# Mutating a minibinder against the antirestriction protein ArdR

Target, ArdR from the Pseudomonas syringae group: MQQLIEALRSTAAKWRAGNLEYREGVVLIWQGAVYGWKDSLRDPSDENPGVYAVNETDHIFIAEGGDECNGAKCWVAAVLDNK

Starting minibinder, 94 residues: GSSKRKIRPISLRPYRKYKGVRKVYVEGDEEVLEEVIKEMFELAKEFGVKLLSFSKKGDSINFYFGDEDKEYSEENLERLKALVKKYRKLVKSR

Folding the sequences together gives this model.
């Protein structure tokens, strides 16, 4: 669990370092790879269930509920420490 | 035909979900798409257009520009058209 969280944060940080100085928005990660970005954590139905979103302060969210046809129903915080 | 590195289409379309959003579609292999993402963020700043999101799917990326709650103004659309035109020049110089 902690290894996954650290991998998601590292992946997002590497992507942000190479692409922008934005303080907002979320990096979208599927199967360990960045596939997208949004300016805010919104519209879960745009994403498949199981997608991760990592915000600027390294908080992690997962798209849950729904299905691949309709997209996810909500973003849920992946609870861990807040480092 | 004979070219291994075809020029991929770049298109600008309305986005059905939100009236104030336009979609810019770009194709390319993985390396090109990584460079496109960086260039699009820089171009968005340069031309003063708001980038809301992007989503990569296989050999393509959709970039979504605009504002969900507003109609896309004619001025902002012209700025986005200029962005796309400059991007096409950058791709050709590559």
């Amino acid at each position: 669990m902690q290894q996954l969280i650290e991998a998601l944060r590292s992946t997002a940080a590497k992507w942000r370092a190479g692409n922008l100085e934005y303080r907002e928005g979320v990096v979208l990660i599927w199967q360990g790879a960045v596939y997208g970005w949004k300016d805010s954590l919104r519209d879960p139905s745009d994403e498949n269930p199981g997608v991760y979103a990592v915000n600027e302060t390294d908080h992690i969210f997962i798209a849950e509920g729904g299905d691949e046809c309709n997209g996810a129903k909500c973003w849920v915080a992946a609870v861990l420490d807040n480092k | 035909g004979s070219s291994k590195r075809k020029i991929r289409p770049i298109s600008l379309r309305p986005y059905r979900k939100y009236k104030g959003v336009r979609k810019v579609y770009v194709e390319g292999d993985e390396e090109v798409l990584e460079e496109v993402i960086k260039e699009m963020f820089e171009l968005a700043k340069e031309f003063g257009v708001k980038l809301l999101s992007f989503s990569k799917k296989g050999d393509s990326i959709n970039f979504y520009f605009g504002d969900e709650d507003k109609e896309y103004s004619e001025e902002n659309l012209e700025r986005l058209k200029a962005l796309v035109k400059k991007y096409r020049k950058l791709v050709k110089s590559r």

The target site centers on a strand running from V34 to K38. Around it lie W15, E21 and Y22, and a charged patch of D39, R42, D43 and D46. The binder pairs its second strand with the target's and brings its first helix alongside. All structures and outcomes here are computed predictions, not measurements.

Each variant is compared with the baseline, the best design so far. Mutated positions always belong to the binder.

## F54 to Y, G58 to K

Changing F to Y at position 54 and G to K at position 58 is predicted to be tolerated, and the baseline stays. The strand's aromatic ring still packs on target W15, G36 and W37, adding a hydrogen bond to W15, while binder L51 loses target W37. Loop position 58 has no lasting contact either way.

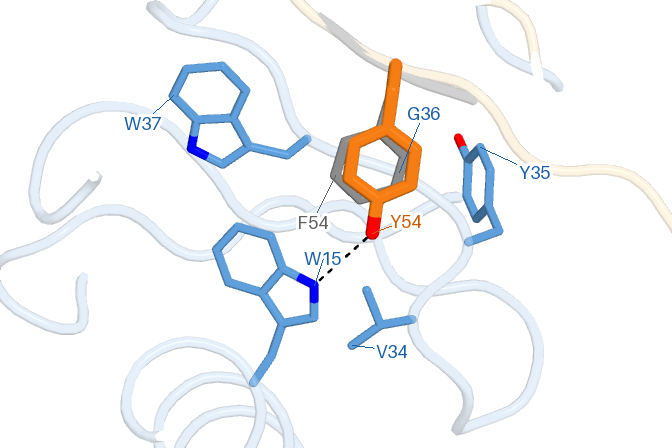
F to Y at position 54 beside target W15, G36 and W37, with the old side chain gray, the new one orange and target residues blue. These views use one predicted model apiece and draw its polar contacts as dashes; the text counts only contacts that most of the models share.

## K56 to M

K to M at position 56 leaves the rank essentially unchanged and is not kept. Both strand residues pack on target Y35 and pair with its backbone, suggesting that the charge is dispensable.

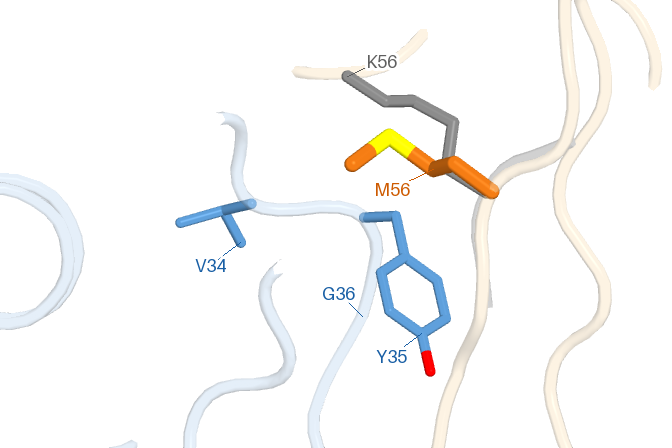
K to M at position 56, with target V34, Y35 and G36.

## F41 to V, L52 to N

With F to V at position 41 and L to N at position 52, the variant ranks lower and is dropped. In the first helix, F41 packs on target W15, Y22 and W37, whereas valine reaches only Y22. On the strand, N52 keeps the backbone bond to target D39 and adds a hydrogen bond to R42. Neither mutation can be blamed individually.

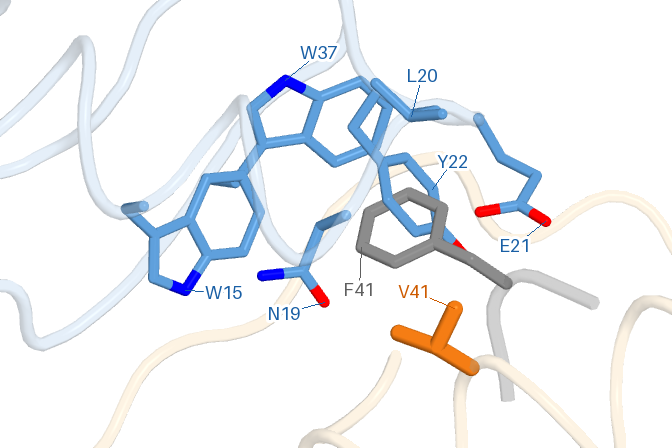
F to V at position 41, near target W15, Y22 and W37.

## L52 to Q

L to Q at position 52 is predicted to be tolerated, without displacing the baseline. Glutamine retains the backbone pairing with target D39, packs against it and hydrogen-bonds to target R42. Binder L51 loses target W37, which may offset these gains.

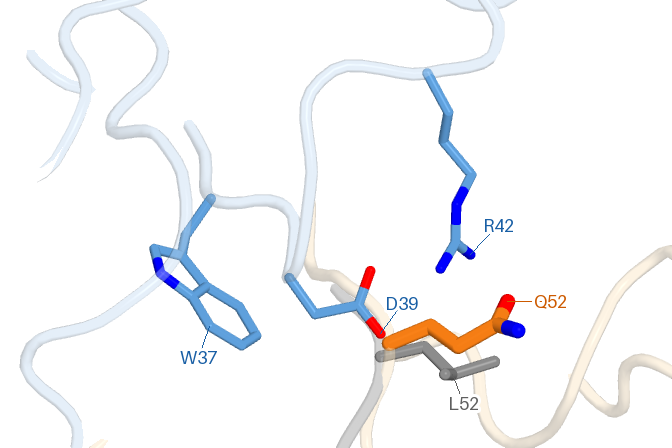
L to Q at position 52, beside target D39 and R42.

## F41 to G

F to G at position 41 is predicted to be advantageous and becomes the baseline. The ring's aromatic packing disappears, but the glycine backbone hydrogen-bonds to target Y22. Binder I37 also bonds to and packs on Y22, and binder F54 and L51 now lie against it. Removing the side chain seems to make room for this tyrosine.

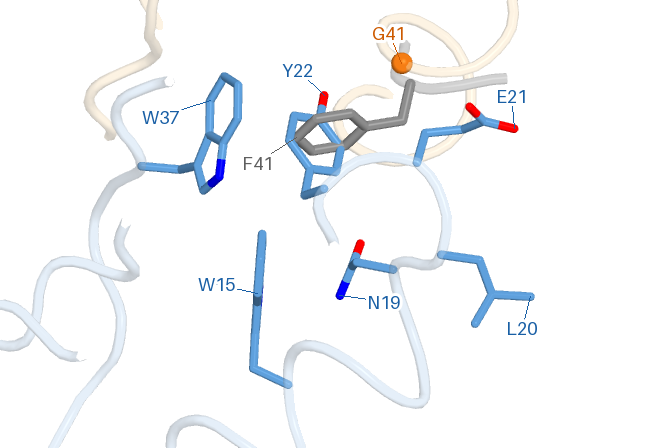
F to G at position 41, near target W15, Y22 and W37.

## L51 to Y, L52 to I

Together, L to Y at position 51 and L to I at position 52 rank far worse and are discarded. In the baseline, loop residue L51 packs on target Y22 and L52 pairs with target D39. The variant yields no reliable binding arrangement, so contacts cannot explain the drop.

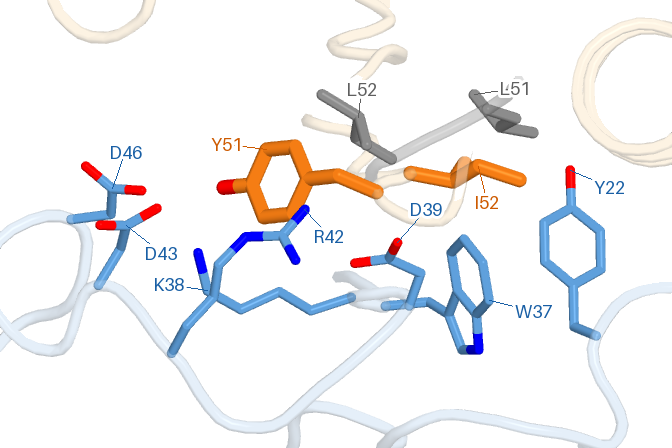
L to Y at position 51 and L to I at position 52, laid onto the earlier pose near target Y22, W37 and D39.

## Y18 to E, K38 to H, L51 to A

Predicted affinity is lower with Y to E at position 18, K to H at position 38 and L to A at position 51, so none is kept. Loop residue 18 trades a hydrogen bond to target D43 for a salt bridge to R42, but brings negative charge near D43. Helix residue 38 leaves target N19, while A51 still touches target Y22. Binder K50 also loses its salt bridge to target D39. Several of these changes could contribute.

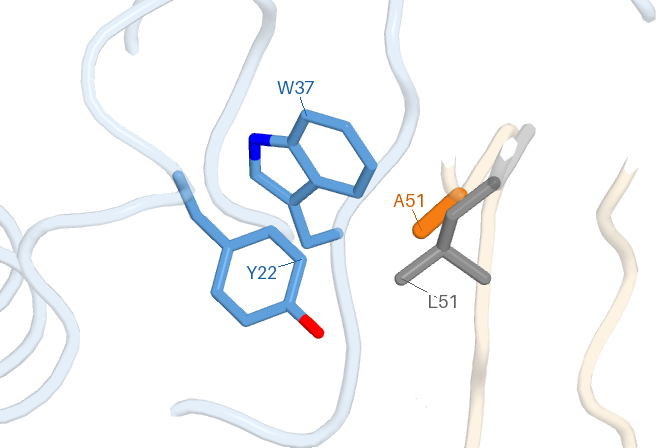
L to A at position 51, with target Y22 and W37.

## V36 to A, E42 to K, E68 to K

The combination of V to A at position 36, E to K at position 42 and E to K at position 68 ranks higher, and all three carry forward. Helix position 36 makes no stable target contact. Binder K42 packs on target E21, which the glutamate only grazed. Loop residue 68 gives up a salt bridge to target R42 but no longer puts an acid beside D43. Better charge matching is plausible, though no mutation is isolated.

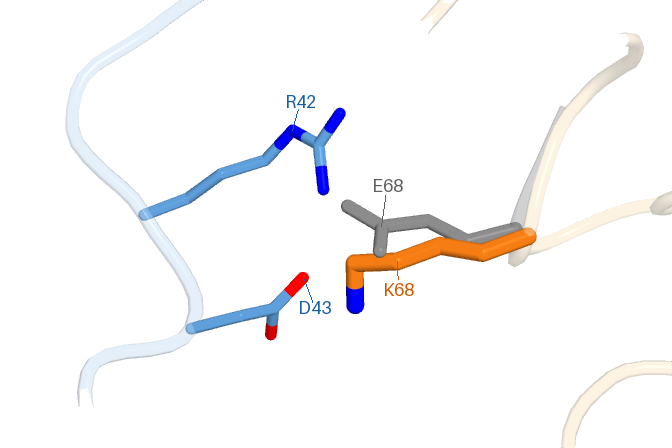
E to K at position 68, near target R42 and D43.

## K38 to E, L51 to Q, S53 to L

K to E at position 38, L to Q at position 51 and S to L at position 53 are predicted to be severely damaging and are rejected. The binder docks differently. Residue 51 leaves target Y22 for target K38 and R42, and strand residue 53 moves from target K38 to Y35. Binder residue 38 remains peripheral. Losing leucine's packing on Y22 may be part of the cause.

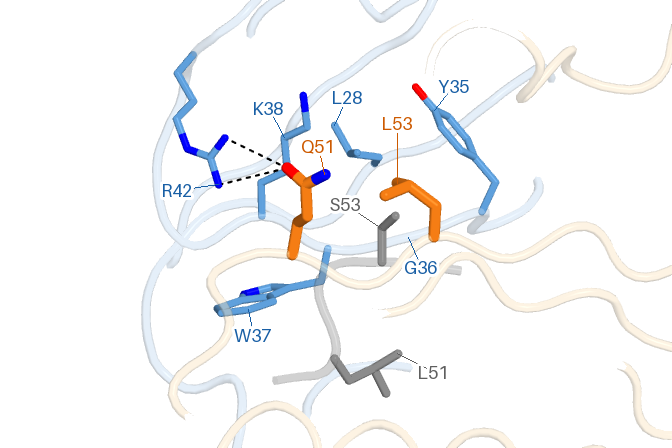
L to Q at position 51 and S to L at position 53 near target Y35, K38 and R42, with the old binder laid onto the new pose.

## L52 to E

L to E at position 52 ranks level with the baseline, which stands. Backbone bonds to target D39 and R42 persist. The new salt bridge to R42 may be cancelled by repulsion from D39.

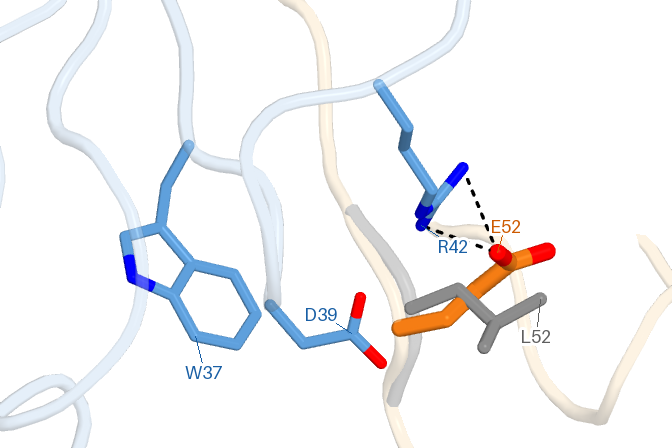
L to E at position 52, beside target D39 and R42.

## L52 to I, K56 to I

L to I at position 52 with K to I at position 56 is predicted to stabilize the complex, giving a new baseline. I52 keeps both backbone bonds and adds packing on target D39, while I56 preserves the contacts with target Y35. Beta-branched residues favor strands and may steady the pairing, although the credit is shared. This also points toward Y51 as the problem in the earlier variant containing I52.

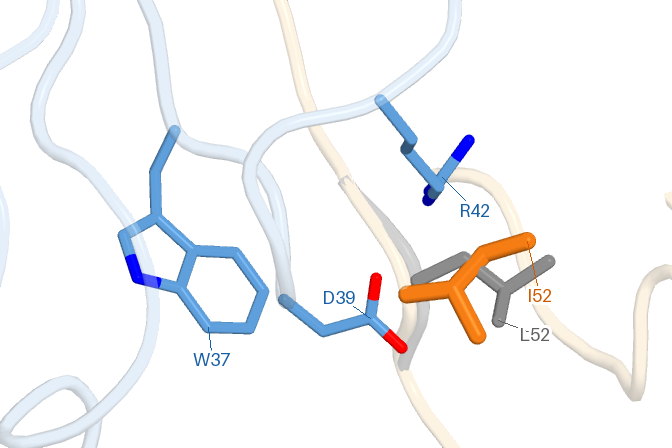
L to I at position 52, with target W37, D39 and R42.

## S55 to A, R94 to Q

S to A at position 55 plus R to Q at position 94 makes no clear difference in rank, and neither is adopted. Strand residue 55 only skims target Y35 and G36 in either form, and terminal residue 94 has no consistent partner. Binder Y18 gains packing on target R42.

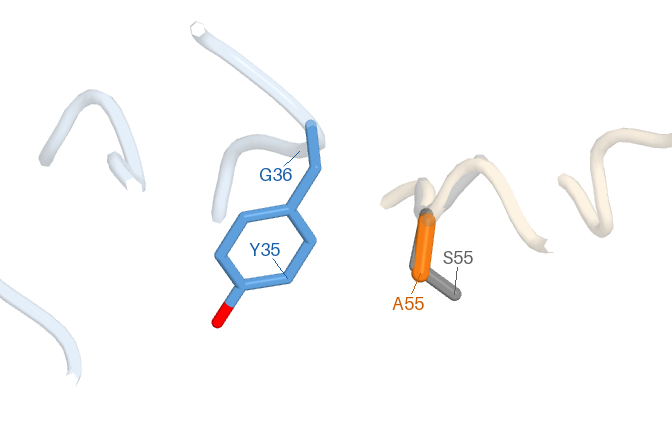
S to A at position 55 in the double mutant, with target Y35 and G36.

## S55 to A

Alone, S to A at position 55 is predicted to be tolerated, and the baseline holds. Its contacts stay marginal, so the hydroxyl appears unimportant. The pose shifts, bringing binder I10 onto target A77 and binder Y18 onto target D39.

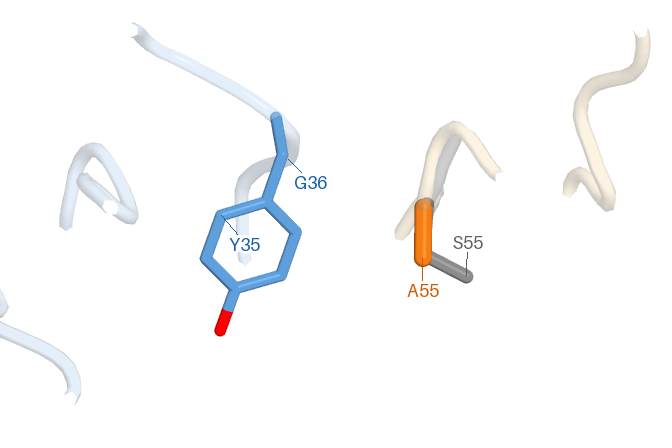
S to A at position 55 alone, with target Y35 and G36.

## I52 to P

I to P at position 52 ranks far lower and is discarded. No trustworthy pose emerges to compare with isoleucine's bonds to target D39 and R42. Proline lacks an amide hydrogen and restricts the backbone, so it probably disrupts the strand pairing that the other residues preserve.

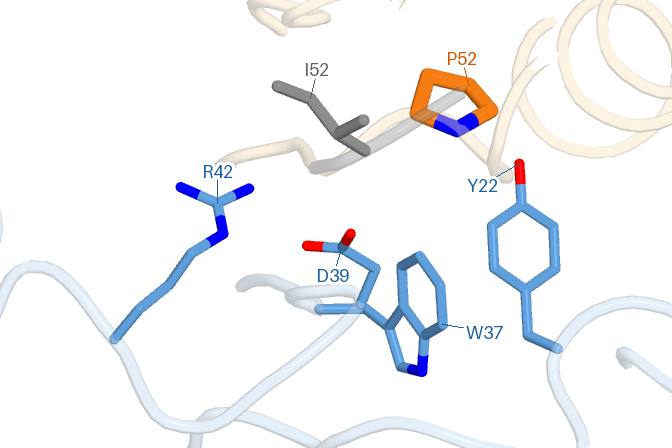
I to P at position 52, near target D39 and R42.

## G41 to H

G to H at position 41 is predicted to destabilize the complex, so glycine stays. Histidine packs on target E21 and Y22 and hydrogen-bonds to the E21 backbone, but the binder's backbone bond from this position to Y22 is gone. As with phenylalanine and valine, a side chain here seems to obstruct the closer fit.

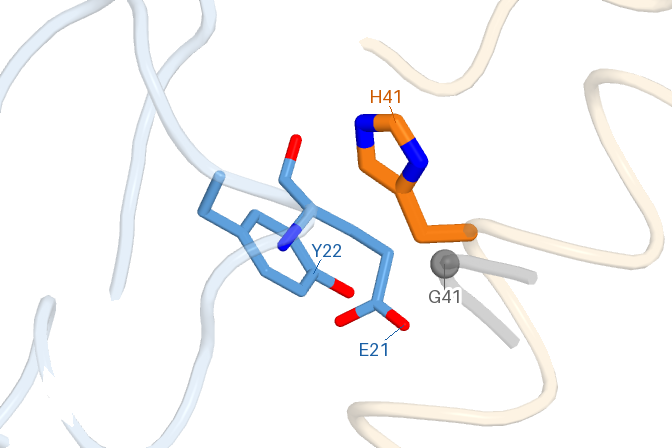
G to H at position 41, beside target E21 and Y22.

## L51 to W

Predicted affinity is much lower with L to W at position 51, and leucine is retained. The binder takes a different pose, with tryptophan on target K38 instead of Y22. Like tyrosine, it is probably too bulky for leucine's space.

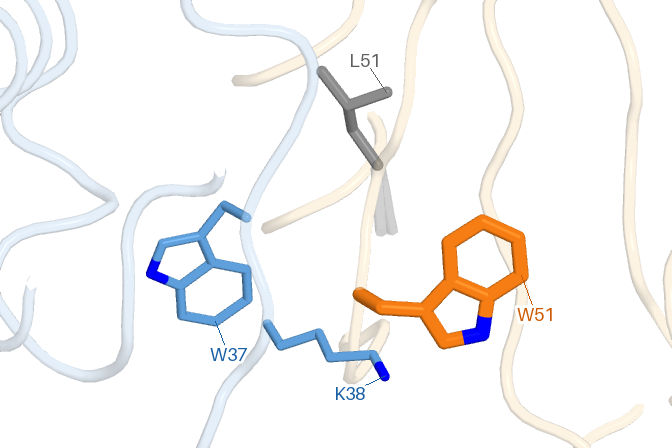
L to W at position 51 near target W37 and K38, with the old binder laid onto the new pose.

## K50 to E

K to E at position 50 ranks worse and is not kept. The loop lysine forms a salt bridge with target D39, whereas glutamate finds no lasting partner. The lost attraction likely explains the decline.

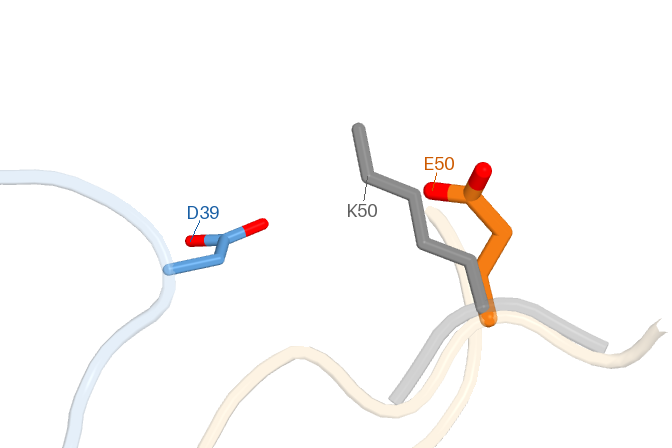
K to E at position 50, with target D39.

## What the predictions favor

The best design carries A36, G41, K42, I52, I56 and K68. It ranks far above the start, with a confidently predicted interface.

Final sequence: GSSKRKIRPISLRPYRKYKGVRKVYVEGDEEVLEEAIKEMGKLAKEFGVKLISFSIKGDSINFYFGDKDKEYSEENLERLKALVKKYRKLVKSR

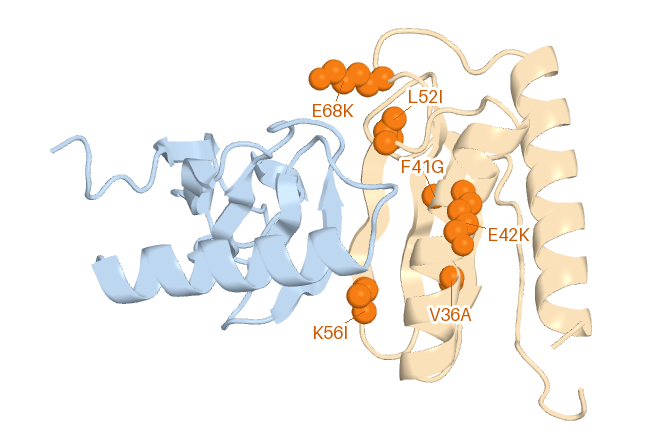
The final complex, with the target pale blue, the binder pale orange and side chains that differ from the start as orange spheres.

The predictions favor a binder strand whose positions 52, 54 and 56 pair with the backbone of target D39, W37 and Y35. Isoleucines at 52 and 56 do well together, and an aromatic ring at 54 covers target W15, Y22 and W37. Target Y22 is best accommodated by glycine at binder position 41, with I37 and a mid-sized hydrophobic L51 packed against it.

Around this core, the models favor lysines facing acids: binder K50 at target D39, K42 and K45 at target E21, and K17 at target D46. Binder Y18 supplies a hydrogen bond to target D43. They disfavor proline at 52, large aromatics at 51, added bulk at 41 and an acid at 50. Extra polar contacts from the side chains at 52 or 54 bring no clear predicted gain.